# A two-helix minibinder against a GrpB family protein

The most distinctive residue of this site had no side chain at all: a glycine in a target loop, whose bare backbone lay against a leucine and a tyrosine of the binder. The target was a GrpB family protein from the Terrabacteria group, possibly a single domain of it, and the binder was a 63-residue pair of helices. All structures and changes in binding described here came from computation, and none was measured.

Target sequence: MLQIDEPITVVTYDPVWPQLFEQEQAFVKAAFTHQAVEVQHFGSTAAPGLSAKPIIDILVGLPELHLEAGQIEALAQLGYEYLGEAGVSGRLAFRKRRPQAFNIAVVQWHNKLWRDNLLLRDYLRKHPQAARRYEQHKVEVVGQGHTTLLSYSEQKKAVIEELLEQARIWDVGQGQAAEL

Starting binder: SLSREELREQLRQVEALIARARREREEARRRRGGDPVAADIAFSELLFPLYQMRFDVQAELAR

A model of the two together, with the target as the first chain:
Amino acid sequence: MLQIDEPITVVTYDPVWPQLFEQEQAFVKAAFTHQAVEVQHFGSTAAPGLSAKPIIDILVGLPELHLEAGQIEALAQLGYEYLGEAGVSGRLAFRKRRPQAFNIAVVQWHNKLWRDNLLLRDYLRKHPQAARRYEQHKVEVVGQGHTTLLSYSEQKKAVIEELLEQARIWDVGQGQAAEL
Amino acid sequence: SLSREELREQLRQVEALIARARREREEARRRRGGDPVAADIAFSELLFPLYQMRFDVQAELAR
Repeated sequence: MLQIDEPITVVTYDPVWPQLFEQEQAFVKAAFTHQAVEVQHFGSTAAPGLSAKPIIDILVGLPELHLEAGQIEALAQLGYEYLGEAGVSGRLAFRKRRPQAFNIAVVQWHNKLWRDNLLLRDYLRKHPQAARRYEQHKVEVVGQGHTTLLSYSEQKKAVIEELLEQARIWDVGQGQAAEL
Repeated sequence: SLSREELREQLRQVEALIARARREREEARRRRGGDPVAADIAFSELLFPLYQMRFDVQAELAR
């Protein structure tokens, strides 16, 4: 039964999420036979201690951003629905709902989307206070009545932009220190 | 279950939200001193669910 603006569930961090990612990524890699592929866990479920929707985000990096029909079909056999660019150029999107929910974002390996999604993940992994502020923001948004998928997602935009700005500043400082 | 008329109305609503979100993303990408990739990542949090909803409504209408 379809519900256009479905209720969200935000749950406490589940330490099984990295294990579910590892299991699923092996199947996802197999869809890209005859091609070099890099697969990474990203999004909130990749940062220990963060409450999140229980949807595991998978980042797939290809040398060239091209999907063959056979690759789309192989992912469909795993339960992934192809969404095209989904409003962001340079990113191809897939969704699997059951038995465990996963999103796939396919990008060119080492492009800015690849690097900056992983930078945000690494920043949150390394900065518990930033992760806790993001956690508290999620709790506050739900507590203010933003309990559907669209309302919750709309409230997160500004926080994501702020965190990425902080992550970029952190990254520059890391590179300058390493050069000494 | 939704009637076909209700599904078409939901499709119009989702497409209007997508159009608004895409315009806001373009504005964020163009801000002076802005970071176009940060805007893409931040707006993905909203755009992905919107396209999921459009896919669902379109699939139901095709039945």

The binder's helix 2 made most of the contacts, running past that glycine, Gly87, and along the target helix bearing Leu150 and Lys157. Each design was made from the best so far, called the parent, and compared with it.

## The C-terminal end of helix 2

With aspartate in place of Val57, the binder showed a large predicted loss of affinity relative to the parent. The valine had only grazed the target's Leu2, and the aspartate found no steady partner. The binder's Asp56 also lost its salt bridge to the target's Arg97, and Ala38 left the target's Leu164. An unpaired charge near the target's nonpolar Leu2 and Ile4 was probably costly.

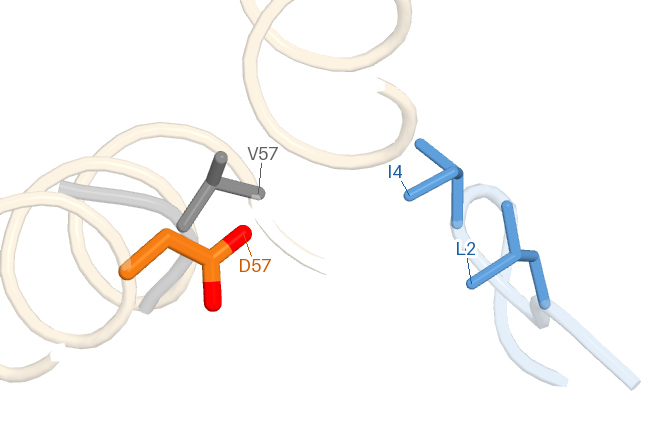
Aspartate in place of Val57 near the target's Leu2 and Ile4, with the old side chain gray, the new one orange and target residues blue. These views use one predicted model apiece and draw its polar contacts as dashes; some don't hold up in repeat predictions, and the text doesn't count them.

When arginine was introduced in place of Ala59, the modelled complex was tighter. Alanine had made no lasting contact, whereas arginine formed a salt bridge with the target's Glu81, despite lying near the like charge of Arg95. The binder's Gln10 also gained hydrogen bonds to the backbone of the target's Gln3 and Ile4, while Glu24 lost its salt bridge to the target's Lys157. The long cationic side chain apparently reached a carboxylate that alanine could not. This design became the parent.

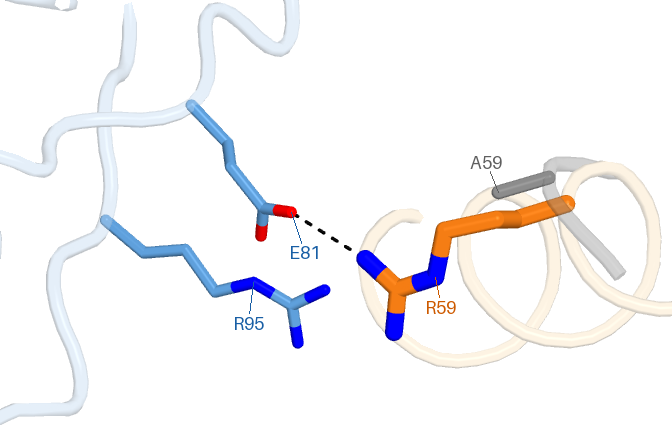
Arginine in place of Ala59, with the target's Glu81 and Arg95.

## The glycine loop and the surfaces around it

The predicted interaction suffered badly with histidine in place of Leu47. Both side chains rested on the target's Gly87, although the binder's Gln10 lost its new hydrogen bonds. The local contacts did not explain so large a loss; perhaps a rigid, polar ring covered the loop less well than leucine.

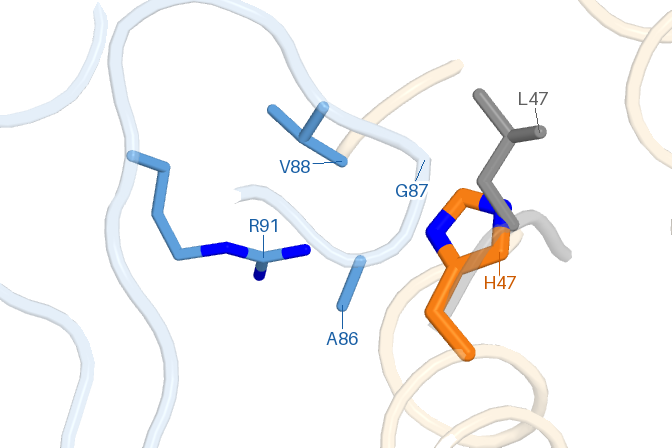
Histidine in place of Leu47, with the target's Ala86, Gly87, Val88 and Arg91.

Incorporating leucine in place of Phe43 and lysine in place of Arg59 reduced the computed affinity. Phenylalanine had lain against the target's Lys157, a contact that leucine did not maintain. Lysine only brushed the target's Glu81, where arginine had formed a salt bridge. A new bridge from the binder's Arg20 to the target's Glu154 evidently did not compensate, and either substitution could have been responsible.

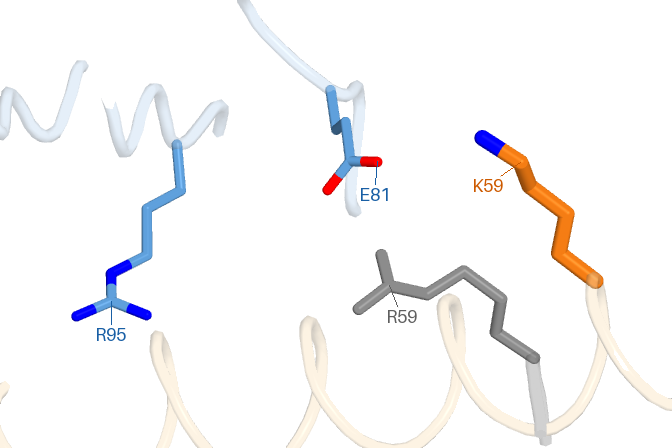
Lysine in place of Arg59, with the target's Glu81 and Arg95.

With phenylalanine in place of Leu17 and tyrosine in place of Leu46, the binder lost predicted affinity. Leu17 had skimmed the target's Leu2 and Leu150, and phenylalanine settled against Leu2. Leu46 had touched the target's Glu154, and tyrosine extended this to Leu150, Ser153 and Lys157. Broader contact thus brought no benefit. One or both rings may have strained the fit, but the contacts did not show it.

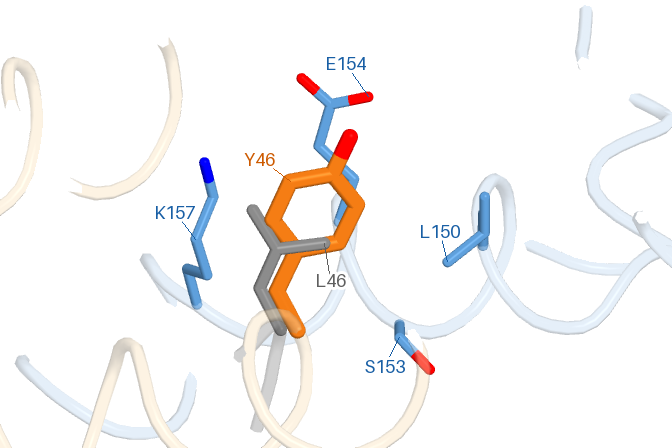
Tyrosine in place of Leu46, with the target's Leu150, Ser153, Glu154 and Lys157.

When tyrosine was introduced in place of Phe55, the modelled complex was about as tight as before. Either ring lay against the target's Glu81 and Leu83, and the added hydroxyl found no hydrogen-bond partner on the target. The shared ring seemed to do the work, and the parent kept phenylalanine.

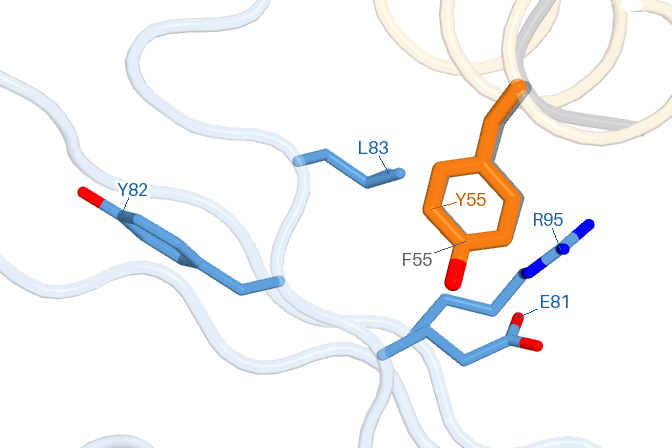
Tyrosine in place of Phe55, with the target's Glu81, Tyr82, Leu83 and Arg95.

The computed interaction suffered severely with tryptophan in place of Phe43 and asparagine in place of Tyr51. In the parent, Phe43 had met the target's Lys157, and Tyr51 had covered Ala86 and Gly87. The variant could not be placed reliably on the target, so its contacts were unknown. Flat rings suit exposed backbone, and a small amide may have left the loop uncovered, though the bulky tryptophan could equally have interfered.

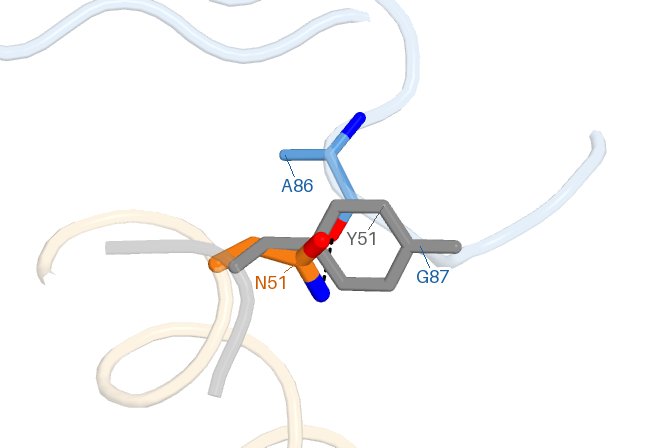
Asparagine in place of Tyr51, with the target's Ala86 and Gly87.

## The target's N-terminus and the polar contacts of helix 2

Incorporating methionine in place of Gln10 left predicted affinity essentially unaltered. Glutamine had hydrogen-bonded to the backbone of the target's Gln3 and Ile4, whereas methionine nestled against Leu2 and Ile4. Nonpolar contact apparently made up for the lost hydrogen bonds, and the parent was retained.

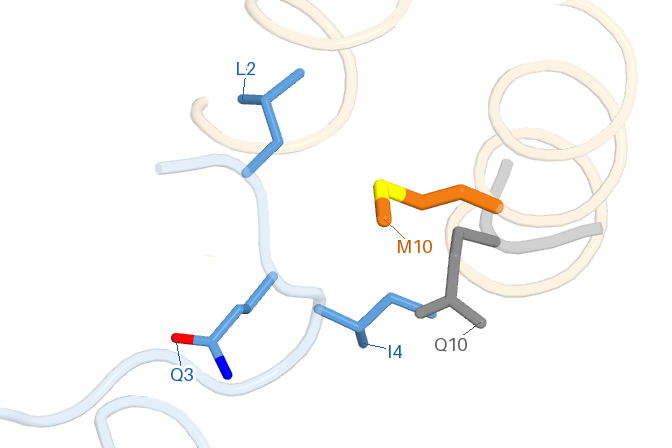
Methionine in place of Gln10, with the target's Leu2, Gln3 and Ile4.

With methionine in place of Gln10 and glutamine in place of Ser44 together, the binder fell below the parent in predicted affinity. Methionine again lay along the target's N-terminus. Gln44 kept serine's hydrogen bond to the target's Arg91 and added one to Asn117, but the binder's Asp40, Glu45 and Leu46 lost contact with the target's Val88, Ile160 and Glu154, respectively. Since methionine alone had been neutral, glutamine was the likelier cause, perhaps because its length displaced helix 2.

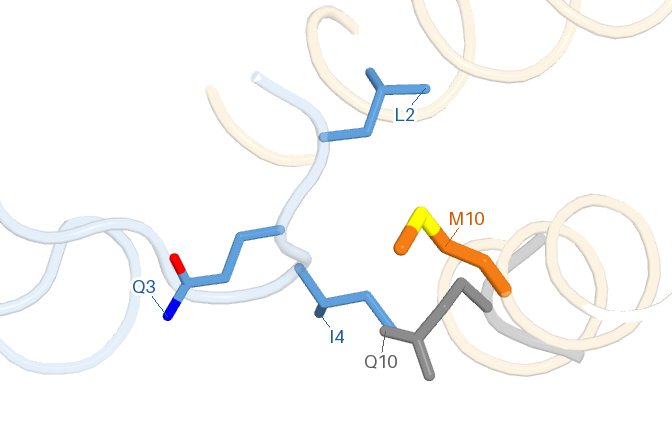
Methionine in place of Gln10, with the target's Leu2, Gln3 and Ile4.

When glutamate was introduced in place of Phe43 and isoleucine in place of Glu45, the modelled complex was weaker. Glu43 kept the contact with the target's Lys157 and added a salt bridge to it, but sat near the like charge of Glu161. Ile45 still touched the target's Lys156 and Ile160, yet lacked glutamate's salt bridge to Lys156 and its backbone hydrogen bond with Ser153. Moving the negative charge seemed a poor exchange, although the two effects could not be separated.

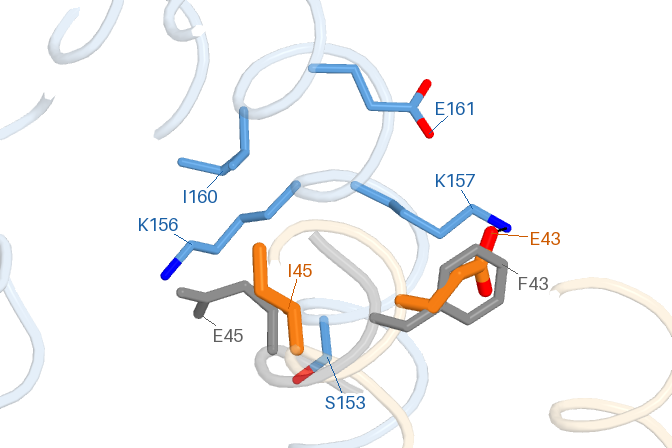
Glutamate in place of Phe43 and isoleucine in place of Glu45, with the target's Ser153, Lys156, Lys157, Ile160 and Glu161.

## The nonpolar face of helix 2 and the flanking helix 1

The predicted interaction suffered greatly with phenylalanine in place of Leu50. Leucine had rested against the target's Leu150, and the variant yielded no trustworthy binding arrangement. As both side chains were nonpolar, size or shape was the probable difficulty.

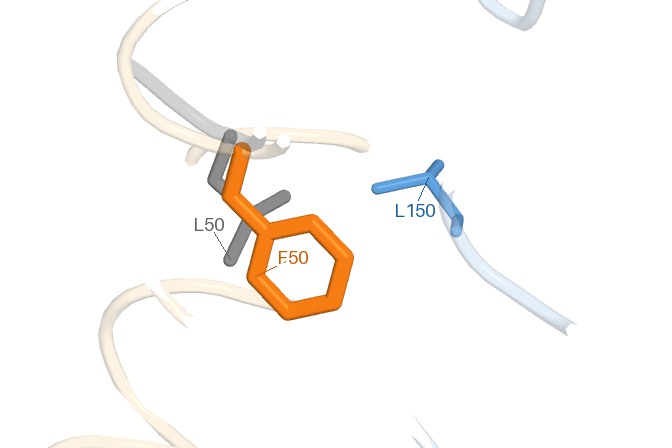
Phenylalanine in place of Leu50, with the target's Leu150.

Incorporating leucine in place of Tyr51 and alanine in place of Met53 sharply reduced computed affinity, and the binder's position became uncertain. Tyr51 had covered the target's Ala86 and Gly87, while Met53 had spanned Ile4, Asp5, Leu149 and Leu150. Shrinking both probably removed support from two sides of the helix, though neither was tested alone.

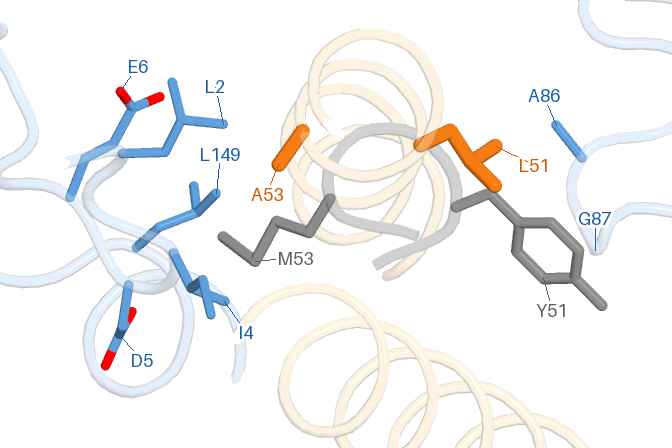
Leucine in place of Tyr51 and alanine in place of Met53, with the target's Leu2, Ile4, Asp5, Glu6, Ala86, Gly87 and Leu149.

With isoleucine in place of Val14 and glutamate in place of Arg32, the binder showed a predicted loss of affinity. Valine had touched the target's Leu2, isoleucine met Ile4 instead, and the binder's Gln10 lost its backbone hydrogen bonds. Neither residue at position 32 held a steady target contact. The larger side chain may have shifted the target's N-terminus, but the charge reversal could also have contributed.

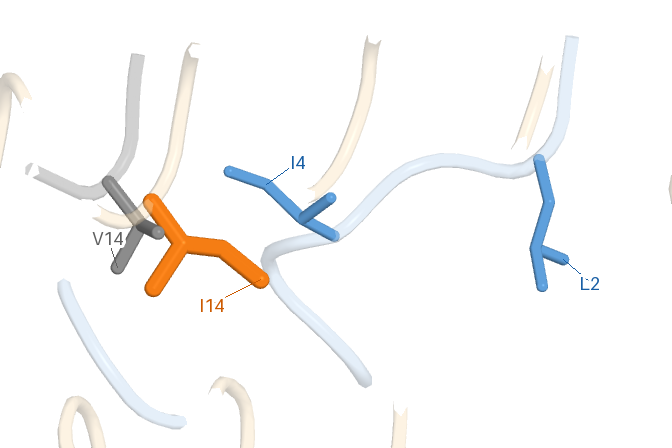
Isoleucine in place of Val14, with the target's Leu2 and Ile4.

When arginine was introduced in place of Gln10 and lysine in place of Ser44, the modelled complex was far weaker and had no reliable geometry. Gln10 had bonded to the backbone of the target's Gln3 and Ile4, and Ser44 to Arg91. Lysine would have brought both length and positive charge close to that arginine, a plausible conflict, although Arg10 could not be excluded as a cause.

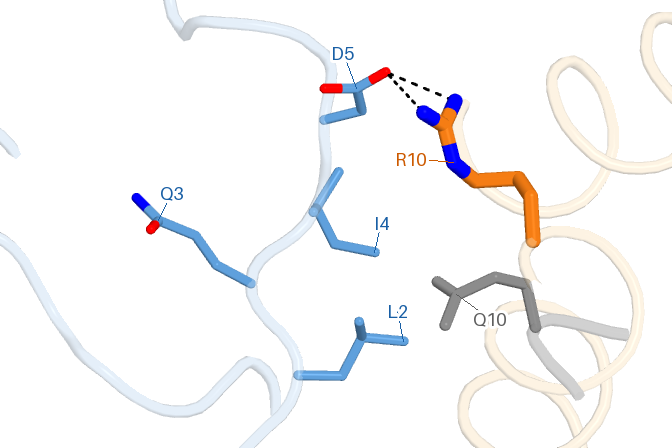
Arginine in place of Gln10, with the target's Leu2, Gln3, Ile4 and Asp5.

The predicted interaction benefited from leucine in place of Arg32 and alanine in place of Pro49. Leucine lay against the target's Glu161, where arginine had made no steady contact, and alanine preserved proline's contact with Leu149. The binder's Arg31 and Glu24 gained salt bridges to the target's Glu161 and Lys157, respectively, while Ser44 lost its hydrogen bond to Arg91. Alanine restored a backbone NH within helix 2 and may have steadied it, but the credit belonged to the pair. Both substitutions were kept.

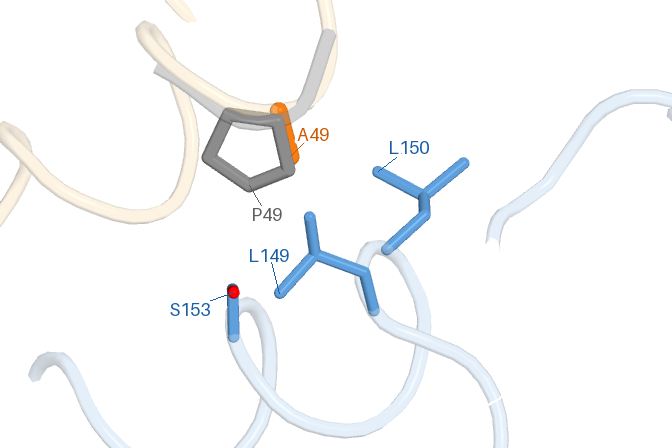
Alanine in place of Pro49, with the target's Leu149, Leu150 and Ser153.

## The interface as a whole

That design, carrying Leu32, Ala49 and Arg59, was the best overall. Its interface was modelled with confidence, and its predicted binding was far better than that of the starting binder.

Final binder: SLSREELREQLRQVEALIARARREREEARRRLGGDPVAADIAFSELLFALYQMRFDVQRELAR

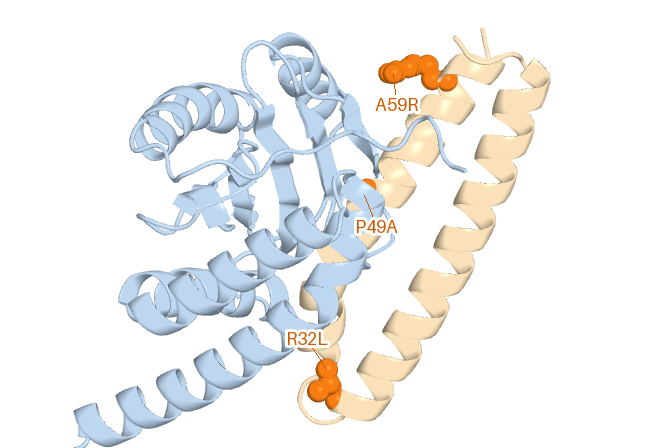
The final complex, with the target pale blue, the binder pale orange and side chains that differ from the start as orange spheres.

The predictions favored a closely fitted helix 2, with Leu47 over the target's Gly87, Leu50 against Leu150, and either phenylalanine or tyrosine at position 55 against Glu81 and Leu83. Designs did better with Phe43, Tyr51, Met53 and a small residue at position 44, though that evidence came from combined substitutions. The binder's Ile41 and Phe48 made broad contacts but were never varied.

Among charged groups, the predictions favored Arg59 reaching the target's Glu81 and, less certainly, Glu45 paired with Lys156. Position 10 accepted glutamine or methionine, and Leu32 and Ala49 were favored together. The substitutions to avoid on this evidence were aspartate at 57, histidine at 47, phenylalanine at 50 and, probably, long side chains at 44.